Nanobody Variants Against a PQQ-like Beta-Propeller Repeat Protein

The target is a PQQ-like beta-propeller repeat protein from the PVC group of bacteria, and the binder is a nanobody.

Target sequence: MTAGHGLWRLSKGSNVSSPVYHDGHLYFAHENLGVVNCVEARTGKIVYEERLTPSPGQIYSSPVLADGKLYYVSRRGSVFVLAAKPTFEQLARNDLGDRTTFNASPALADGRLLLRSDQFLYCIGQ

Starting nanobody sequence: QVQLQESGGGLVQAGGSLRLSCTVSGRTFNIKLMGWFRQAAGKGREFVAAMSRYGIIEYHTDSVKGRFTISKDSAKNTMYLQMNSLKPEDTAVYYCAHADDYSVEDDPKKYDNWGQGTQVTVSS

Here is the predicted structure of the unmutated complex.
Amino acid sequence: MTAGHGLWRLSKGSNVSSPVYHDGHLYFAHENLGVVNCVEARTGKIVYEERLTPSPGQIYSSPVLADGKLYYVSRRGSVFVLAAKPTFEQLARNDLGDRTTFNASPALADGRLLLRSDQFLYCIGQ
Amino acid sequence: QVQLQESGGGLVQAGGSLRLSCTVSGRTFNIKLMGWFRQAAGKGREFVAAMSRYGIIEYHTDSVKGRFTISKDSAKNTMYLQMNSLKPEDTAVYYCAHADDYSVEDDPKKYDNWGQGTQVTVSS
């Protein structure tokens, strides 16, 4: 039984990354709007829908959850770090300076973030 | 202050379609949800559909599932309700409204301002 809410869905034509589940919540990013969402997994109730600052451009990959943080990687190689909690808190943004494209989802290995551009494989530590 | 104006209502035969518009003006920066409600004669306002500020998430009541689509055109500050496969029980005054938080999308008491409404009449 829905928890007092009607049916919910992503709007037609809205392209979002595959969500990541953490502690009763789903986290995802819109491909083109520079907006990240947190929703309650059971009900679909929006907890936040907020812009990343500055605008990331396109984000095709799913976020990575690690050590209480969410990592969103834009196609331009900006890494946006958010707290993995149901309050919007952008902790950091790091630019890799690569002029090529980051299309693949990040990987996590041994506390390090692995990112692939068209030219390089980057390994980014804590 | 936010101002809302509905349009597009009218008389239509069962099985027909209408598109309602809600034009939004004024101080819109705090808007988190936009919603459509309807009120049949002698009844309270019933939730129909709602859309988040950036248009990413939408909600709708079960009775309109698959028949009504909410959308928006941000360049025109207009939200739409496309109503297909209309039934006589869809007859009502349709209102658009906005809310400045996400707390409850289907509770009319949580919406901050309302349009004046547009009549939709579906004949059998």

Every structure and every outcome below was computed, not measured in the laboratory. Residues are numbered sequentially along each chain.

1. The first variant carried the mutations Ser52His and Ser103Thr. In the starting design, Ser52, in CDR2, hydrogen-bonded to the target's Glu49, while Ser103, in CDR3, only grazed the target's Lys45. Incorporating Ser52His and Ser103Thr was predicted to reduce affinity by a large margin, so the starting design remained the current lead. The model gave no reliable placement for either new side chain. A likely reason is size: histidine is much bulkier than the serine that had fitted beside Glu49.

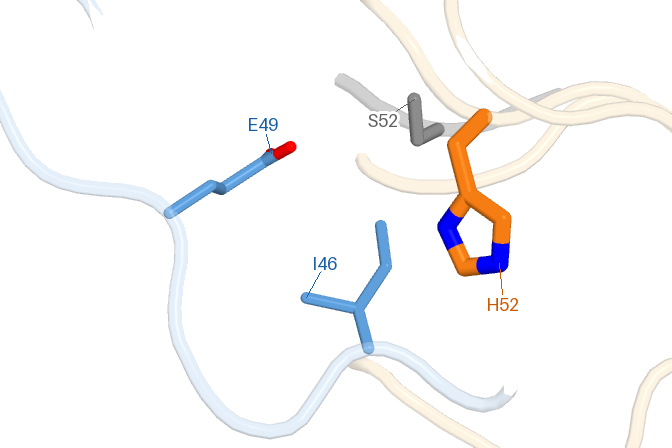
Ser52His, with the old side chain in gray, the new one in orange and the target's Ile46 and Glu49 in blue. Here and below, any dashes link polar atoms that lie close in one sampled model; the description keeps to bonds found in a majority of the models.

2. The next variant combined Gly55Asp and Ile56Tyr, neighbors in CDR2. The backbone of Gly55 hydrogen-bonded to the target's Ser11 and Ser14. Ile56 paired backbone to backbone with Ser11 and set its side chain against the target's His30, Leu33, Val35 and Glu49. The prediction flagged Gly55Asp with Ile56Tyr as a possible affinity loss, and the current lead was kept. No trustworthy contacts were modelled for the new residues. Tyrosine may be too large and polar for the space isoleucine had filled, though the added charge at position 55 could equally be responsible.

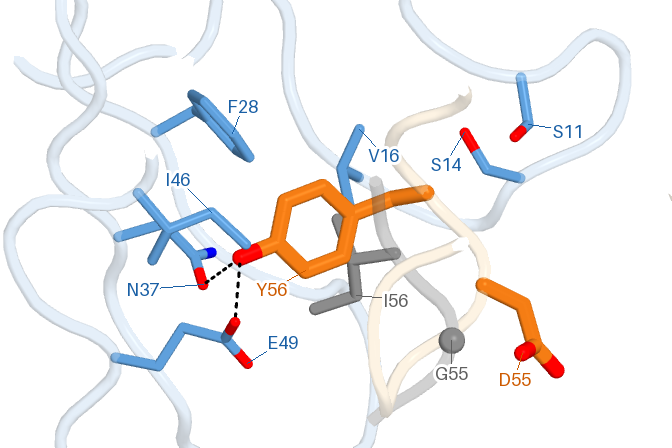
Ile56Tyr and Gly55Asp near the target's Ser11, Ser14, Val16, Phe28, Asn37, Ile46 and Glu49.

3. Ile56Arg was then tried together with Asp106Glu. Ile56 still held the largely nonpolar position just described. Asp106, in CDR3, lay at the edge of the interface, brushing the target's Gly4, His5 and Gly6. Compared with the current lead, this pair was predicted to reduce affinity for the target, and it was not carried forward. Neither replacement settled into a dependable position in the model. Arginine's positive charge probably suits nonpolar surroundings poorly; Asp106Glu, which keeps the same charge, was not tested alone.

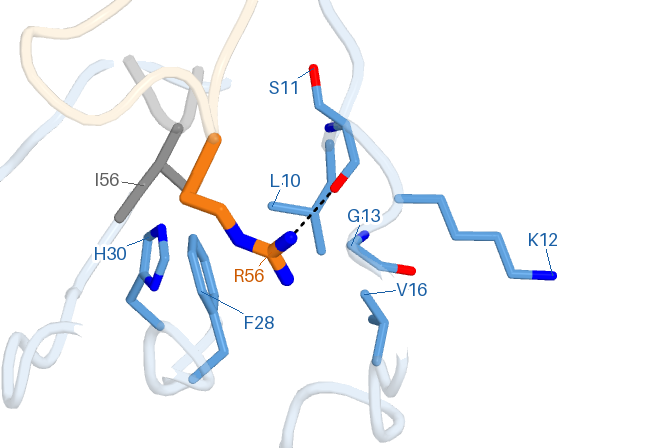
Ile56Arg with the target's Leu10, Ser11, Lys12, Gly13, Val16, Phe28 and His30.

4. This variant joined Tyr54Val, Ile56Arg and Ser103Tyr. Tyr54, in CDR2, packed against the target's Val35, Glu49 and Arg51, and its backbone hydrogen-bonded to Glu49. Ile56 and Ser103 had the contacts given earlier. Incorporating the three mutations was predicted to reduce affinity greatly, leaving the current lead unchanged. The computed interface was too uncertain to assign new contacts. Valine offers much less surface than tyrosine, which may have added to the cost of a charged residue at position 56.

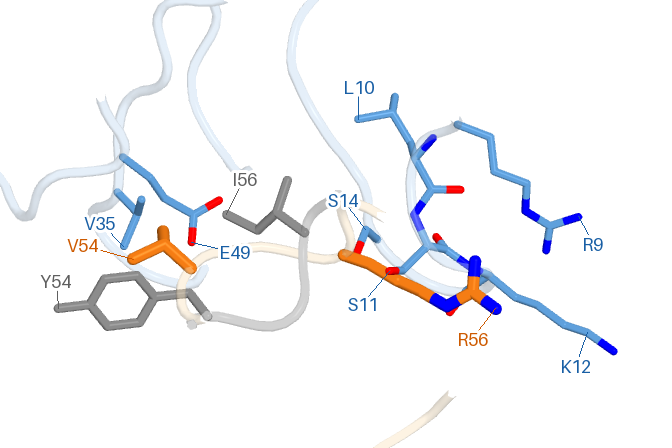
Ile56Arg and Tyr54Val, laid onto the earlier design's pose, with the target's Arg9, Leu10, Ser11, Lys12, Ser14, Val35 and Glu49.

5. Three CDR2 mutations came next: Ser52Arg, Ile57Leu and Tyr59Leu. Ser52 hydrogen-bonded to Glu49, and Ile57 packed against the target's Ile46. Tyr59 lay against the target's Trp8, and its side chain hydrogen-bonded to the backbone of Gly44. The variant was flagged as a possible affinity loss, and the current lead stood. None of the three new residues had a well-defined position. One plausible cause is that leucine cannot replace the hydrogen bond made by the Tyr59 side chain, but the effects of the three mutations cannot be separated.

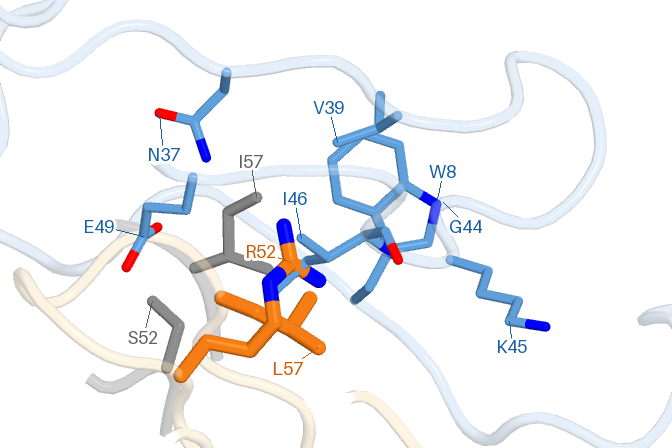
Ile57Leu and Ser52Arg, laid onto the earlier design's pose, with the target's Trp8, Asn37, Val39, Gly44, Lys45, Ile46 and Glu49.

6. Attention moved to CDR3 with Val104Gly and Asp112Pro. Neither original residue made a steady contact with the target. Compared with the current lead, the pair was predicted to enhance affinity for the target, and the variant became the new lead. Gly104 came only marginally close to Lys45, and Pro112 touched nothing on the target. Elsewhere, the binder's Lys32, in CDR1, gained a salt bridge with the target's Glu50, while the binder's Glu105 lost its hydrogen bond to His5. These modest changes do not clearly explain the gain; glycine and proline may have altered the shape of the loop.

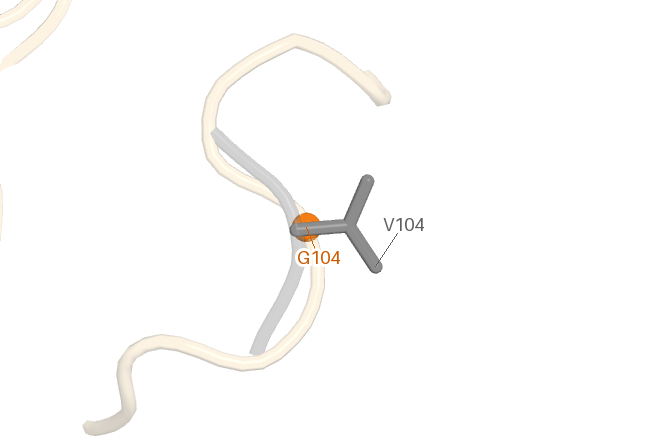
Val104Gly, with no target residue close enough to be drawn.

7. On this new lead, Tyr54Trp, Ile56Arg and Gly104Asp were introduced together. Tyr54 packed against Val35 and Glu49 and kept its backbone hydrogen bond to Glu49. Ile56 remained among His30, Leu33, Val35 and Glu49, and Gly104 lay at the margin near Lys45. Incorporating these mutations was predicted to reduce affinity by a wide margin, and they were dropped. The model could not place the new side chains with confidence. Arginine's charge again looks unsuited to position 56, although tryptophan and aspartate may have contributed.

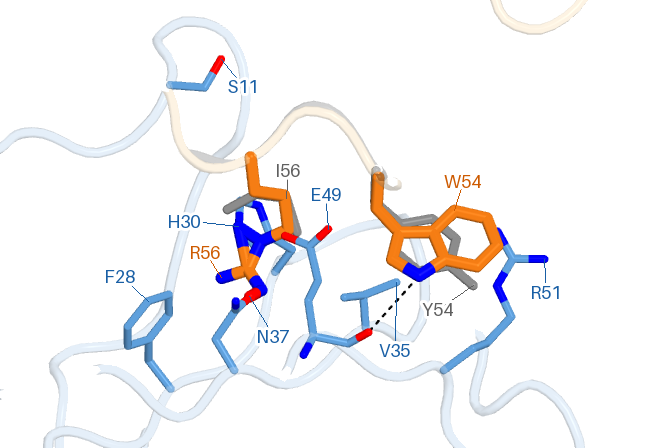
Ile56Arg and Tyr54Trp with the target's Ser11, Phe28, His30, Val35, Asn37, Glu49 and Arg51.

8. The following variant contained Ser52Gly, Tyr54Arg and Tyr102Asn. Ser52 and Tyr54 both engaged Glu49, while Tyr102, in CDR3, packed against the target's Ile46 and Val47. The prediction flagged this combination as a possible large affinity loss, so the current lead held. No firm contacts could be assigned to the replacements. Together they removed two aromatic rings and the side-chain hydroxyl of Ser52, a loss of both packing and polar contact that probably mattered.

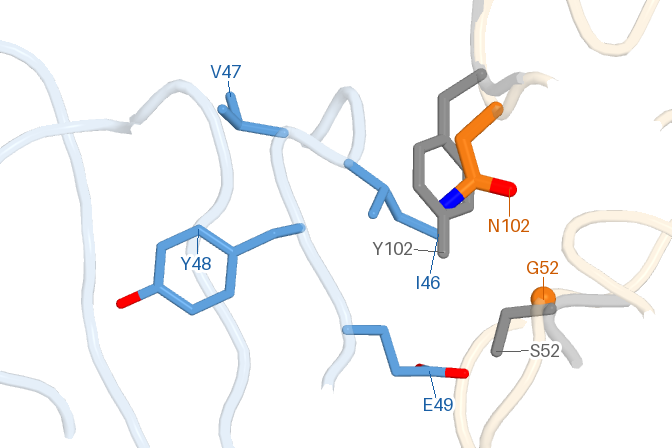
Tyr102Asn and Ser52Gly, laid onto the earlier design's pose, with the target's Ile46, Val47, Tyr48 and Glu49.

9. Positions 55 and 56 were revisited with Gly55His and Ile56Met. The backbone of Gly55 now hydrogen-bonded to Ser11 alone, and Ile56 had its familiar nonpolar contacts and backbone pairing. Compared with the current lead, the two mutations were predicted to enhance affinity for the target, and both were carried forward. His55 kept the backbone bond. Met56 kept its pairing with Ser11 and packed more widely, against Val16, Phe28, Ala29, His30, Val35, Val36, Asn37 and Glu49. Tyr54 gained packing on Leu33 and a hydrogen bond to Arg51, and Tyr59 gained packing on Gly44. In exchange, the Lys32 salt bridge and the contacts of the binder's Glu58 with Ser11 disappeared. Methionine's long, nonpolar side chain may account for the broader packing, but the share due to His55 is unknown.

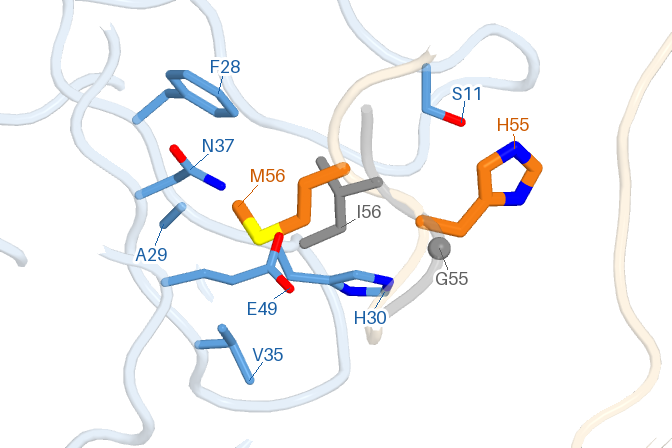
Ile56Met and Gly55His with the target's Ser11, Phe28, Ala29, His30, Val35, Asn37 and Glu49.

10. Glu58Ile and Tyr59His altered the end of CDR2. Glu58 paired backbone to backbone with the target's Arg9, packed against it and formed a salt bridge with it. Tyr59 packed on Trp8 and Gly44 and hydrogen-bonded to the Gly44 backbone. Incorporating both mutations was predicted to reduce affinity sharply, and the current lead was retained. The new residues had no dependable placement. Isoleucine has no charge with which to answer Arg9, a likely part of the loss.

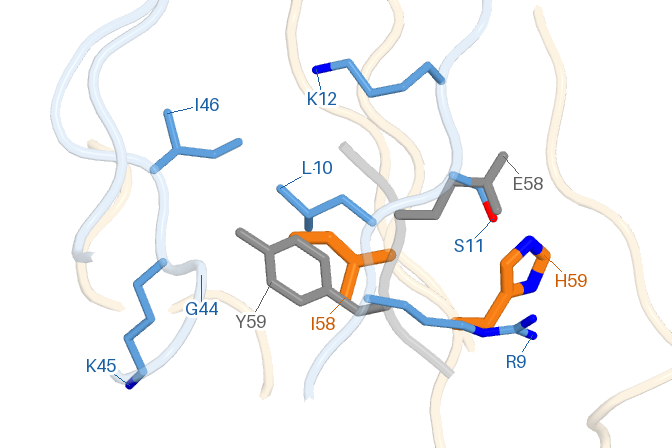
Glu58Ile and Tyr59His with the target's Arg9, Leu10, Ser11, Lys12, Gly44, Lys45 and Ile46.

11. Ser52Asn was paired with Tyr59Gly. Ser52 hydrogen-bonded to Glu49, and Tyr59 made the contacts with Trp8 and Gly44 just described. The variant was flagged as a possible large affinity loss, and neither mutation was kept. The predicted interface was too poorly defined to show what Asn52 or Gly59 touched. Glycine removes the whole tyrosine side chain, with its packing and its hydrogen bond, which is a plausible cause; the effect of Asn52 could not be judged here.

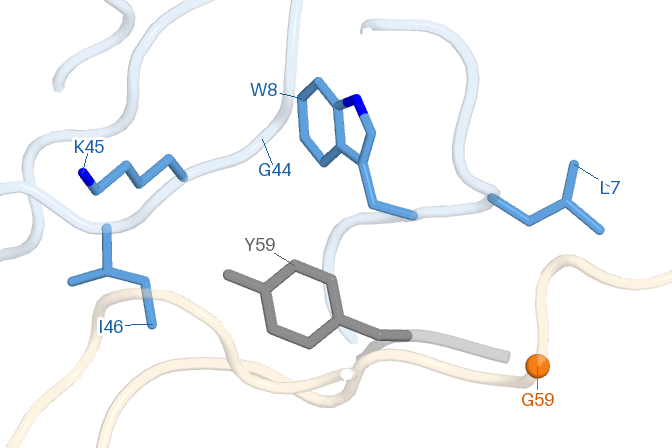
Tyr59Gly, laid onto the earlier design's pose, with the target's Leu7, Trp8, Gly44, Lys45 and Ile46.

12. Leu33Ile, His55Gly and Met56Leu were tried together. The binder's Leu33, in CDR1, came only slightly near Ile46; His55 made its backbone bond to Ser11, and Met56 packed broadly. Compared with the current lead, the variant was predicted to reduce affinity for the target substantially, and it was rejected. Here the new contacts could be read. Leu56 kept the backbone pairing with Ser11 but packed only on Val16 and His30, Gly55 merely skirted Ser11 and Ser14, and Ile33 made no steady contact. Glu58 regained its contacts with Ser11, while Arg53 and Tyr54 of the binder lost backbone hydrogen bonds to Glu49, and Tyr54 lost its bond to Arg51. Leucine's shorter reach may explain the reduced packing.

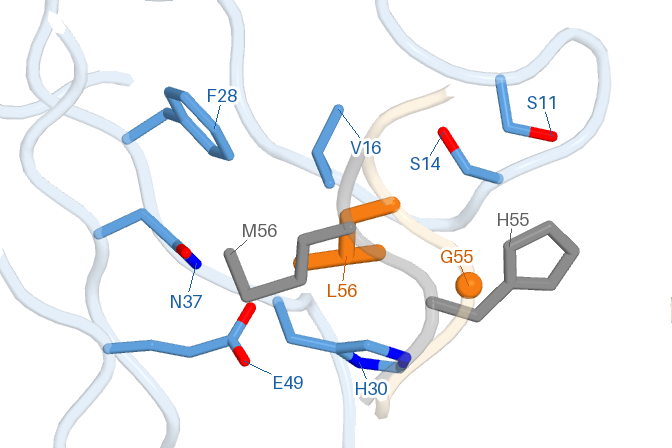
Met56Leu and His55Gly with the target's Ser11, Ser14, Val16, Phe28, His30, Asn37 and Glu49.

13. Ser52Ile and Tyr102Trp followed. Ser52 still hydrogen-bonded to Glu49, and Tyr102 packed against Ile46. Incorporating the pair was predicted to reduce affinity by a large margin, and the current lead was unchanged. Neither new side chain was placed reliably. Isoleucine cannot form the side-chain hydrogen bond that serine could offer to Glu49, a reasonable but partial explanation, since Tyr102Trp was present too.

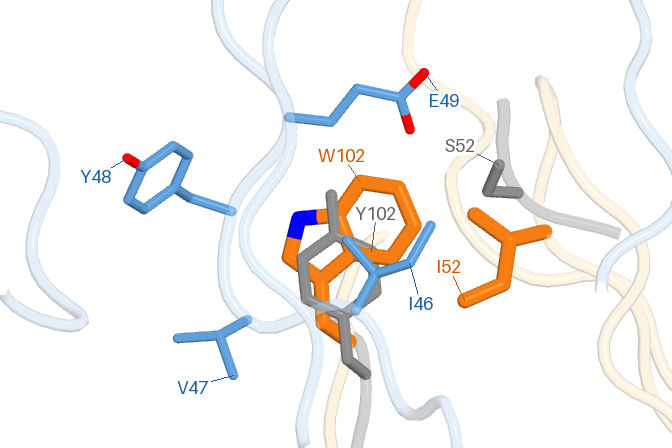
Tyr102Trp and Ser52Ile with the target's Ile46, Val47, Tyr48 and Glu49.

14. The next variant held Tyr54Trp, Ile57Arg and Tyr102Ile. Tyr54 packed on Leu33, Val35, Glu49 and Arg51, with hydrogen bonds to Glu49 and Arg51. Ile57 packed on Trp8, Val39 and Ile46, and Tyr102 on Ile46. The prediction flagged the three mutations as a possible large affinity loss, and none was retained. Their contacts could not be resolved. A charged arginine probably fits badly among the mostly nonpolar neighbors of Ile57, though the other two changes may also have cost affinity.

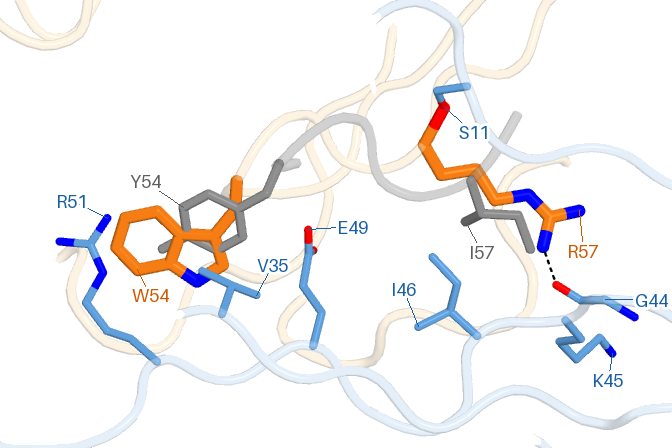
Ile57Arg and Tyr54Trp with the target's Ser11, Val35, Gly44, Lys45, Ile46, Glu49 and Arg51.

15. Ser52Asn returned, now with Ala99Ser and Glu105His in CDR3. Ser52 hydrogen-bonded to Glu49; Ala99 and Glu105 made no steady contact. Compared with the current lead, the variant was predicted to enhance affinity for the target, and all three mutations were adopted. Asn52 preserved the hydrogen bond to Glu49, while Ser99 and His105 remained without steady contacts. Tyr102 gained packing and a hydrogen bond on Glu49, and the backbone of His55 gained a bond to the target's Asn15. The backbone bonds of Arg53 and Tyr54 to Glu49 were lost, as was Tyr54's bond to Arg51. Asparagine, like serine, is small and polar, which may be why it was tolerated; the source of the gain itself was not isolated.

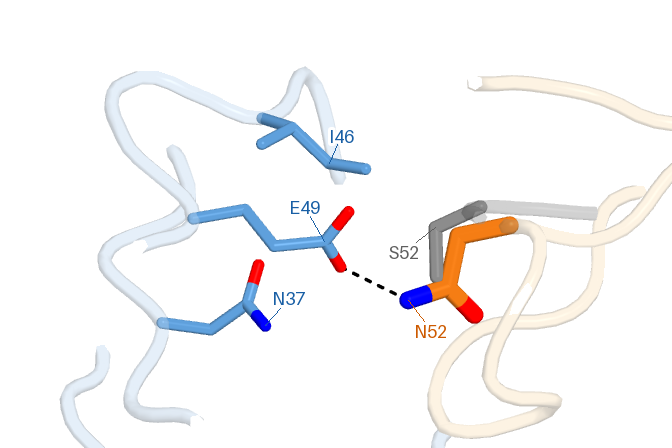
Ser52Asn with the target's Asn37, Ile46 and Glu49.

This last variant was the best overall, with a predicted affinity far better than that of the starting design and a modelled interface of moderate confidence.

Final nanobody sequence: QVQLQESGGGLVQAGGSLRLSCTVSGRTFNIKLMGWFRQAAGKGREFVAAMNRYHMIEYHTDSVKGRFTISKDSAKNTMYLQMNSLKPEDTAVYYCAHSDDYSGHDDPKKYPNWGQGTQVTVSS

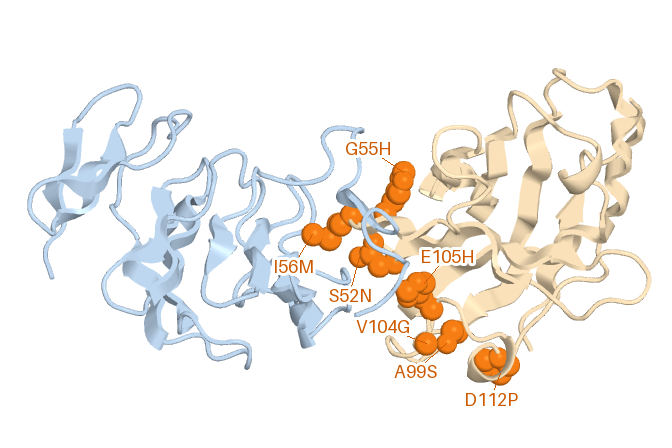
The whole final complex, with the target in pale blue, the binder in pale orange and the side chains that differ from the start as orange spheres.

What this target wants from a binder

The predictions favor a nanobody that carries most of its interface on CDR2, with support from Tyr102 in CDR3. Position 52 should be small and polar, to hydrogen-bond with Glu49: serine and asparagine both served, while histidine, arginine, glycine and isoleucine appeared only in losing variants. Position 56 calls for a nonpolar side chain, and methionine packed most widely. Arginine there lost in every combination tried, and tyrosine and leucine also lost in company with other changes.

Tyrosine is the favored choice at positions 54, 59 and 102, where every replacement tested was part of a predicted loss. Isoleucine at 57 and glutamate at 58 are also worth keeping, the first for nonpolar packing and the second for its salt bridge with Arg9. Position 55 contacts the target through its backbone; glycine and histidine both appeared in leads, while aspartate did not. At position 60, the binder's histidine pairs with Leu7 through its backbone and was never varied.

CDR3 positions 99, 104, 105 and 112 accepted changes with little direct contact, so their benefit remains unexplained. The main things to avoid are charge at positions 56 and 57 and the loss of the CDR2 tyrosines. Because most mutations were tested together, these are preferences rather than proven effects of single residues.